# Side-chain swaps in an antibody against an MmgE/PrpD family protein

The target was an MmgE/PrpD family protein from Pseudomonadaceae.

Target sequence: MQFDPNTAIVKAVELTTAHLTKPDMQLLQSLADQYAASSVPPTVMAHLYGAVIAIGALTVEAIKAAGCSSQLGAILDGCLRDGEVMYLAFDSTGPFVEGLEEFDW

Starting antibody Fv, numbered sequentially along each chain: VH: EVQLVESGGGLVQPGGSLRLSCAASGFDFDWHFMDWVRQAPGKGLEWVADVLPRMDVTIYNQRFKGRFTLSVDRSKNTLYLQMNSLRAEDTAVYYCARGGPPGSYFKYWGQGTLVTVSS VL: DIQMTQSPSSLSASVGDRVTITCKASQDIYKRLAWYQQKPGKAPKLLIYSADRLQTGVPSRFSGSGSGTDFTLTISSLQPEDFATYYCQQYRYLPWTFGQGTKVEIK

Co-folded model of the target and the binder:
Amino acid sequence: MQFDPNTAIVKAVELTTAHLTKPDMQLLQSLADQYAASSVPPTVMAHLYGAVIAIGALTVEAIKAAGCSSQLGAILDGCLRDGEVMYLAFDSTGPFVEGLEEFDW
Amino acid sequence: EVQLVESGGGLVQPGGSLRLSCAASGFDFDWHFMDWVRQAPGKGLEWVADVLPRMDVTIYNQRFKGRFTLSVDRSKNTLYLQMNSLRAEDTAVYYCARGGPPGSYFKYWGQGTLVTVSS
Amino acid sequence: DIQMTQSPSSLSASVGDRVTITCKASQDIYKRLAWYQQKPGKAPKLLIYSADRLQTGVPSRFSGSGSGTDFTLTISSLQPEDFATYYCQQYRYLPWTFGQGTKVEIK
Repeated sequence: MQFDPNTAIVKAVELTTAHLTKPDMQLLQSLADQYAASSVPPTVMAHLYGAVIAIGALTVEAIKAAGCSSQLGAILDGCLRDGEVMYLAFDSTGPFVEGLEEFDW
Repeated sequence: EVQLVESGGGLVQPGGSLRLSCAASGFDFDWHFMDWVRQAPGKGLEWVADVLPRMDVTIYNQRFKGRFTLSVDRSKNTLYLQMNSLRAEDTAVYYCARGGPPGSYFKYWGQGTLVTVSS
Repeated sequence: DIQMTQSPSSLSASVGDRVTITCKASQDIYKRLAWYQQKPGKAPKLLIYSADRLQTGVPSRFSGSGSGTDFTLTISSLQPEDFATYYCQQYRYLPWTFGQGTKVEIK
């Protein structure tokens, strides 16, 4: 049996961490630490260059309730409204998007 | 204001060792990759290594791994580059630079410190 | 490693000239390209990131373009302070790599 990757592709959005405020990134890191310790949503995973968020209503609600910026809230809402985005990745090498504010930390 | 100040450069014989320092101020040292980039006289720029201080994770350009060791002292907001088994081709100005996040390019640079490896 | 090749290696130009410098990547780096200016005895200065985004405080006569493997830095009207060496840098794949530089000299 040969593996065919097209049988298991999911939709992801990748963005630069420059679209996050520093408090946003610190928040995502804190939530990722909690998730790593407990395996309980919100499902956030951090790495050296950023973070990955598993998109779902409970995770988005929890991030917003924890006090994310209005821009991060809007990005999360857009990913959730799409209905098919499974992962949102922020990476310092990631792409810039026209119309989103850029933050310096 | 962001400031990066390198020190520790000088003249050293082939096979010798030297430790460079970079004192950082004006930003949260723990939350950015700190990088060394070098430039041989009359030549271009070459990335050496970086470290993320809050995680103490170092990434090397493979060309330098084993001879150069990068470390941090978070209590002093200081980046170090320990260079061993130095060769004439290591002669360069060594710059300290701040990498990402938020972006992975070098917005802030020190003025550099010259290392000369010569008999 | 991704090789970054700049053209030309040097050029001579007069104040007021339009200057174009190119940078070619050995593989697709999308838009993960930065441009730096370096004057003798000084550290590099970031001009452009993400191929075409102007860093804060950089004069608008500087512009960048390109995606994939072919990139261009343009100075629309060269000023006396623009005589320097220019470097491109890719930040898509480690190790980060720079072009060999383009020296812009007074004619």

All structures and binding outcomes here are computed predictions, and none was measured in an experiment.

## The light-chain framework and CDR-H3

The first mutant was L:Y49T (H: and L: mark the antibody's heavy and light chains; unprefixed residues are the target's). The framework residue L:Tyr49 lay against Phe96 and Glu102 and hydrogen-bonded to the latter. Computed binding went down sharply, and the starting antibody remained the working design. The mutant could not be placed reliably on the target, probably because threonine is too short to replace the ring and its distant hydroxyl.

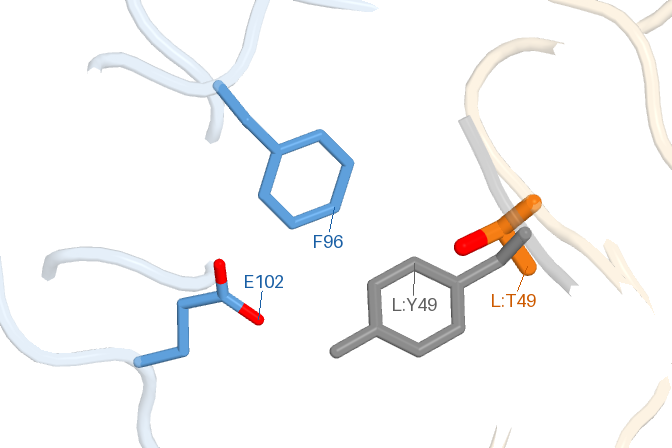
L:Y49T beside Phe96 and Glu102, with the old side chain in gray, the new one in orange and target residues in blue. Here and below, any dashes link polar atoms that lie close in one sampled model; the description keeps to bonds found in a majority of the models.

H:P102H replaced a CDR-H3 proline that rested against Ala18 and Trp105 and formed a backbone hydrogen bond with Thr17. By the model, this mutant was far less likely to bind, and it was dropped. Its position was uncertain, but proline restricts the backbone and may have held the loop in a shape that histidine could not.

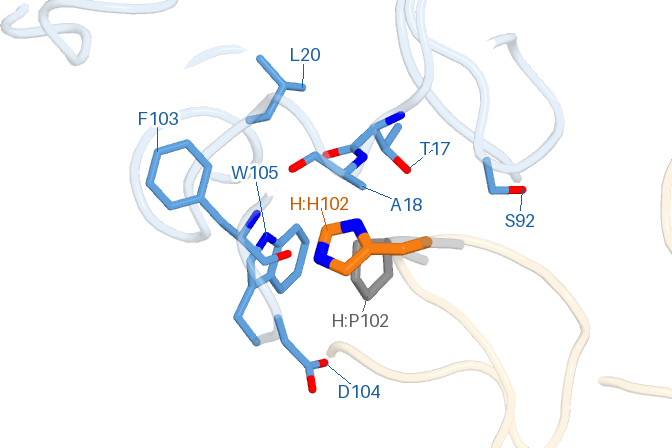
H:P102H with Thr17, Ala18 and Trp105.

H:P101Y changed the neighboring proline, which touched only Trp105. The swap was expected to enhance affinity and entered the working design. Tyrosine kept Trp105, reached Thr17, Met25, Tyr49, Gly50 and Ser92, and hydrogen-bonded to the backbone of Leu48 and Gly50. It apparently filled unused space while finding polar partners for its hydroxyl.

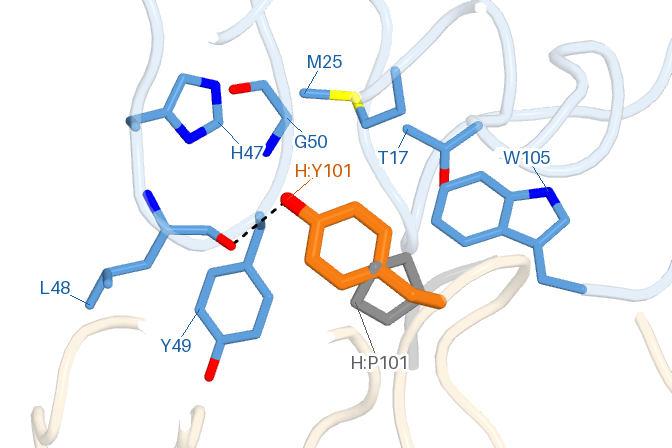
H:P101Y among Thr17, Met25, Leu48, Tyr49, Gly50 and Trp105.

H:R98F+H:Y101R replaced that tyrosine along with a CDR-H3 arginine that formed a salt bridge with Asp104. Computed binding fell steeply, and neither swap was kept. No dependable complex emerged. The lost charge pair or a new charge in a largely nonpolar site could each have been responsible.

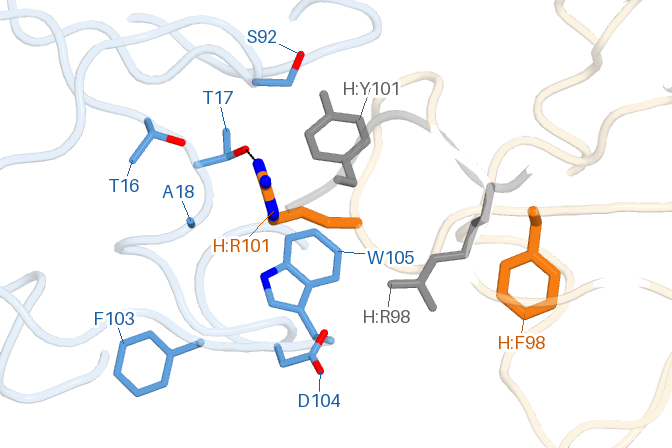
H:R98F+H:Y101R near Thr17, Ser92, Asp104 and Trp105.

H:R98Y changed only the arginine paired with Asp104. It was expected to reduce affinity greatly and was rejected. Again the binding arrangement was unresolved. Tyrosine can donate a hydrogen bond but has no positive charge, so the result suggested that the salt bridge mattered in its own right.

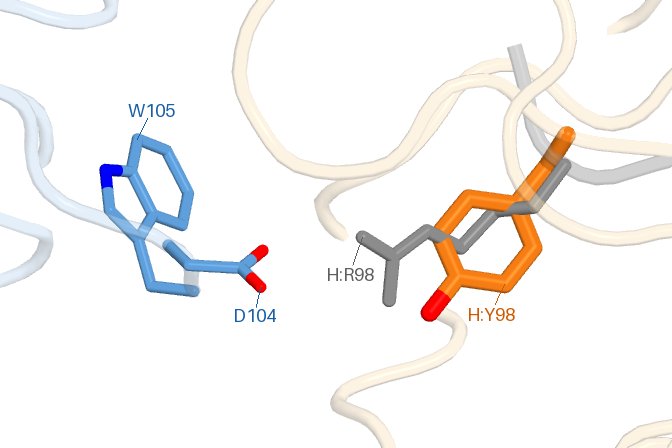
H:R98Y beside Asp104 and Trp105.

H:Y101H+L:L94F altered the tyrosine lying between Met25, Tyr49 and Trp105, and a CDR-L3 leucine that touched Tyr49. The model judged this mutant much less likely to bind, leaving the working design unchanged. Without a trustworthy structure, the cause stayed open: histidine might have fallen short of the backbone partners, or phenylalanine might have crowded Tyr49.

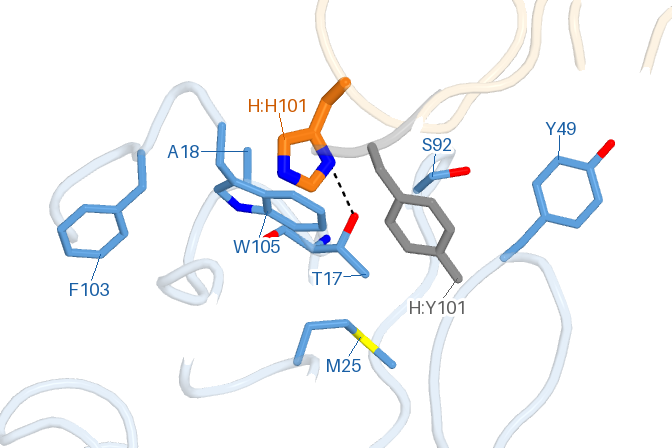
H:Y101H, one of the paired swaps, near Thr17, Met25, Tyr49 and Trp105.

## CDR-H1, CDR-L3 and the central loop

H:W31Q replaced a CDR-H1 tryptophan that lay along Lys22, Met25, Gln26 and Gln29 on a target helix. Computed binding dropped a long way, and tryptophan stayed. The model found no convincing placement for the mutant. A flexible, polar glutamine probably could not cover the helix as the broad indole ring had.

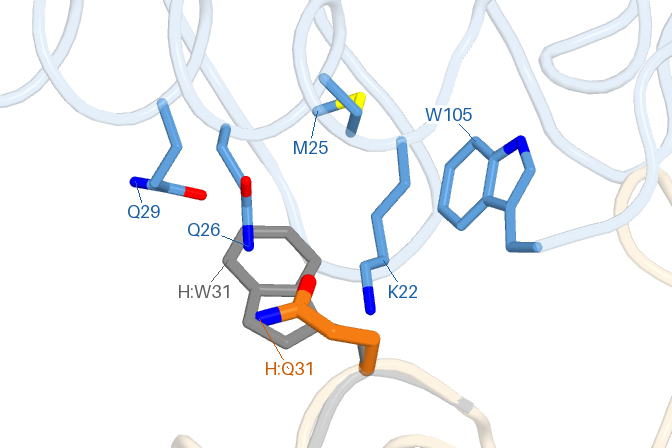
H:W31Q laid onto the earlier design's pose, with Lys22, Met25, Gln26 and Gln29.

L:L94I exchanged the leucine touching Tyr49 for its isomer. Computed binding was essentially unchanged, and the working design kept leucine. Isoleucine made the same contact, suggesting that either branching pattern fitted.

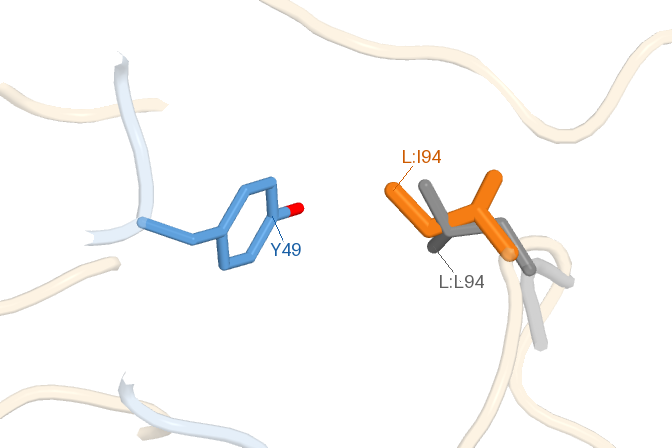
L:L94I beside the target's Tyr49.

H:G103T added a side chain to a CDR-H3 glycine that only grazed Ser92. By the model, the mutant was more likely to bind, and it became the working design. Threonine brushed Thr16, Thr17, Ala18, Ser92 and Phe96, while nearby contacts with Thr93 and Pro95 shifted. Such light contacts explained little, though threonine may have filled a small gap or stiffened the loop.

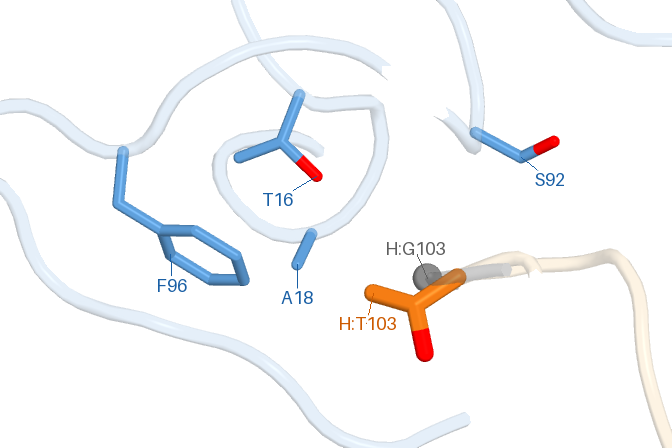
H:G103T among Thr16, Ala18, Ser92 and Phe96.

H:F33Y+L:Y91W enlarged two aromatic residues: H:Phe33 in CDR-H1, against Leu48 and Tyr49, and L:Tyr91 in CDR-L3, against Thr93. The pair was expected to reduce affinity and was set aside. Both kept their partners, with H:Tyr33 adding a hydrogen bond to the Leu48 backbone and L:Trp91 reaching Phe96. However, H:Tyr101 lost Thr17. The extra bulk may have disturbed the fit, but neither swap could be singled out.

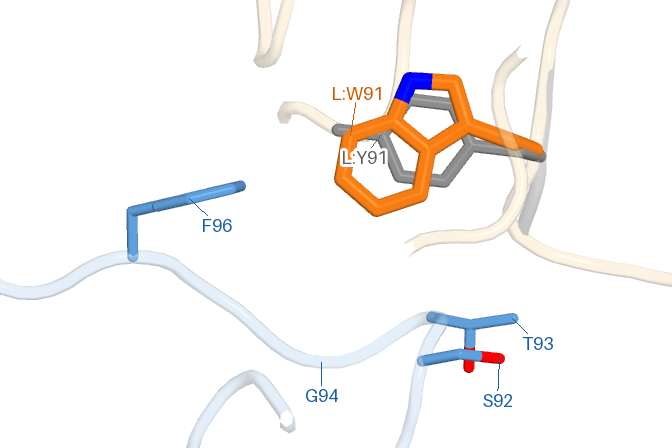
L:Y91W, one of the paired swaps, with Ser92, Thr93, Gly94 and Phe96.

H:Y101I+H:Y108R replaced two CDR-H3 tyrosines, the first hydrogen-bonded to the backbone of Leu48 and Gly50, the second to Asp104. Computed binding went down, so both tyrosines stayed. Isoleucine retained only Tyr49 and Trp105, and arginine merely skimmed Asp104 without forming a salt bridge. Losses at either position could have outweighed a new backbone hydrogen bond between H:Gly100 and Ser92.

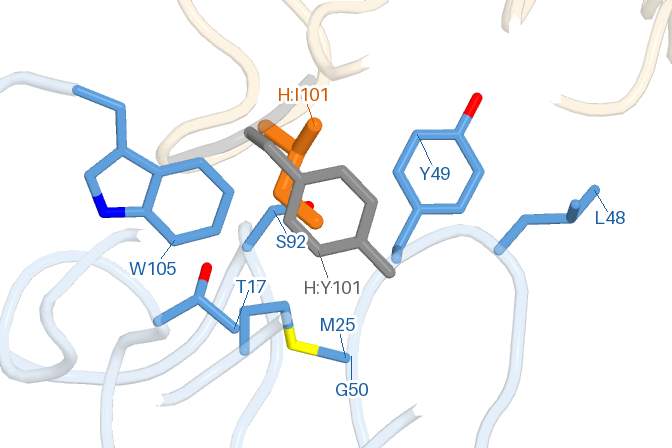
H:Y101I, one of the paired swaps, near Met25, Leu48, Tyr49, Gly50 and Trp105.

H:T103G+L:W96F removed the threonine's light contacts and shrank a CDR-L3 tryptophan that touched Tyr49 and Thr93. This mutant was less likely to bind, by the model, and was not adopted. Glycine again only grazed Ser92, phenylalanine kept just Thr93, and H:Ile59 also lost Tyr49. Undoing the earlier threonine gain probably contributed, so the cost of L:W96F alone remained unknown.

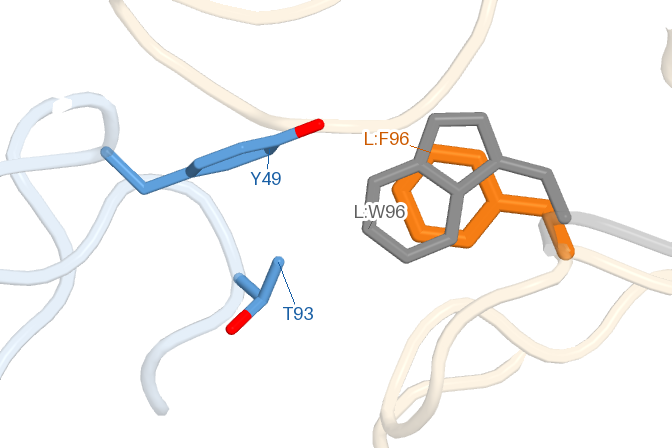
L:W96F, one of the paired swaps, beside Tyr49 and Thr93.

## CDR-H2, CDR-L1 and the surface around Leu48

H:M55K+L:R32N changed a CDR-H2 methionine touching Leu48 and a CDR-L1 arginine. That arginine formed a salt bridge with Glu14, hydrogen-bonded to the Thr93 backbone and lay against Gly94 and Pro95. Computed binding went up, and both swaps joined the working design. Lysine still touched Leu48, presumably through its hydrocarbon stem, while asparagine kept only the Thr93 hydrogen bond. H:Thr103 settled against Phe96, but L:Tyr91 and L:Trp96 lost Thr93. These contacts did not clearly explain the gain, and neither swap was tested alone.

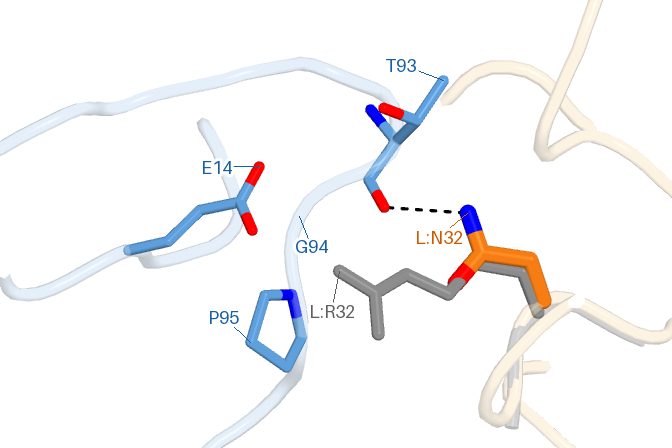
L:R32N, one of the paired swaps, with Glu14, Thr93, Gly94 and Pro95.

H:F33W put a larger ring in place of the phenylalanine against Leu48 and Tyr49. Computed binding held about level, and phenylalanine was retained. Tryptophan kept both contacts and hydrogen-bonded to the Leu48 backbone, while H:Tyr101 lost Thr17 and H:Tyr105 lost Phe96. The gains and losses may have cancelled.

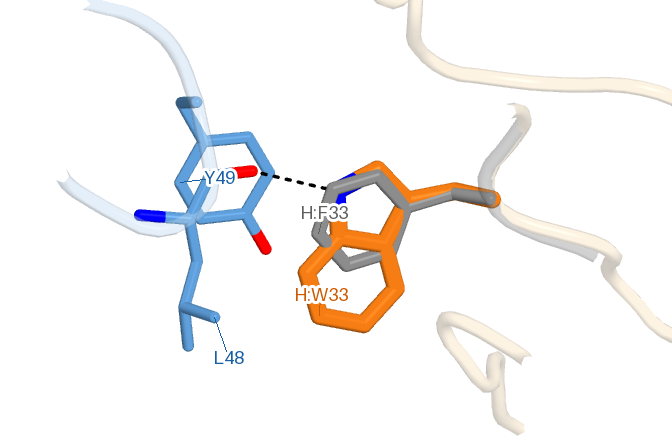
H:F33W beside Leu48 and Tyr49.

H:F33Y, this time alone, added a hydroxyl to the same phenylalanine. It was expected to reduce affinity and was left out. Tyrosine also kept both contacts and bonded to the Leu48 backbone, but H:Lys55 lost Leu48 and H:Tyr101 lost Thr17. Size alone could not explain the decline, since the larger tryptophan had been tolerated. The hydroxyl's position may have unsettled its neighbors.

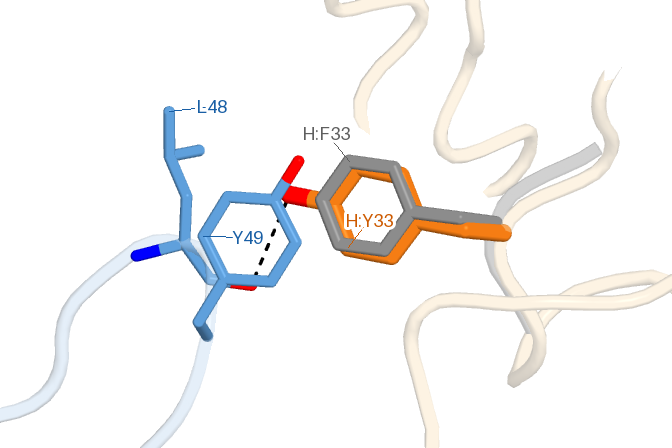
H:F33Y beside Leu48 and Tyr49.

H:W31Y+H:Y101P changed the tryptophan then touching Lys22, Gln26 and Gln29, and restored proline in place of the tyrosine that reached Leu48 and Gly50. The model made this mutant less likely to bind, and the working design stood. H:Tyr31 touched Lys22, Met25, Gln26 and Trp105 but missed Gln29, which also lost its hydrogen bond with H:Arg54. Proline touched only Trp105. Reversing H:P101Y probably accounted for some of the decline, leaving the effect of H:W31Y uncertain.

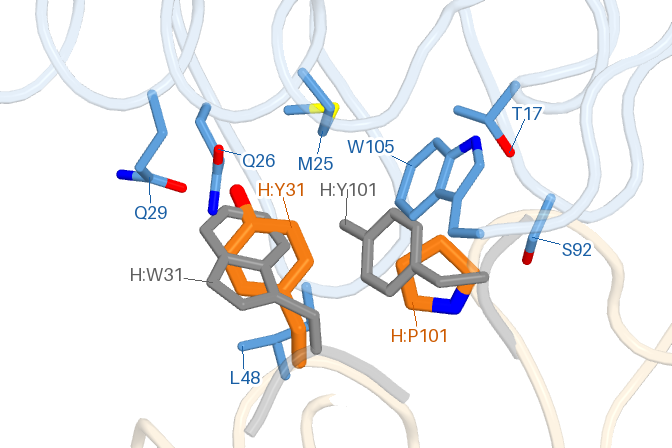
H:W31Y+H:Y101P with Thr17, Met25, Gln26, Gln29, Leu48 and Trp105.

## The complete interface

The best design carried H:M55K+H:P101Y+H:G103T+L:R32N. By the model, it was far more likely to bind than the starting antibody, although its interface was predicted with only moderate confidence.

Final sequence: VH: EVQLVESGGGLVQPGGSLRLSCAASGFDFDWHFMDWVRQAPGKGLEWVADVLPRKDVTIYNQRFKGRFTLSVDRSKNTLYLQMNSLRAEDTAVYYCARGGYPTSYFKYWGQGTLVTVSS VL: DIQMTQSPSSLSASVGDRVTITCKASQDIYKNLAWYQQKPGKAPKLLIYSADRLQTGVPSRFSGSGSGTDFTLTISSLQPEDFATYYCQQYRYLPWTFGQGTKVEIK

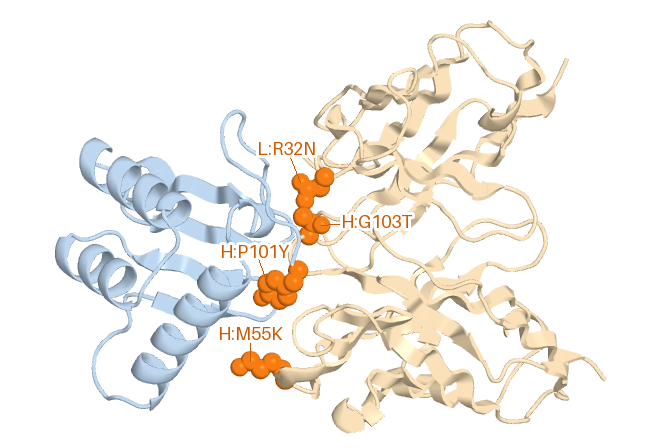
The whole final complex, with the target in pale blue, the antibody in pale orange and the side chains that differ from the start as orange spheres.

The predictions favored a CDR-H3 with tyrosine at H:101, spanning Met25, Tyr49 and Trp105 and hydrogen-bonding to the target backbone. Next to it they favored a rigid proline at H:102 and a compact threonine rather than glycine at H:103. They also favored a positive charge at H:98 opposite Asp104, a broad tryptophan at H:31 along the helix, and tyrosine at L:49 against Phe96 and Glu102.

Other positions looked more forgiving. Phenylalanine or tryptophan suited H:33, and leucine or isoleucine suited L:94. Lysine at H:55 and asparagine at L:32 were favored as a pair, despite the loss of the Glu14 salt bridge.

The predictions argued against trading the aromatic rings at H:31 and L:49 for smaller polar groups, removing the charge at H:98, putting histidine at H:102 or placing tyrosine at H:33. An added hydrogen bond was not enough by itself: the fit of the neighboring residues appeared to matter as well.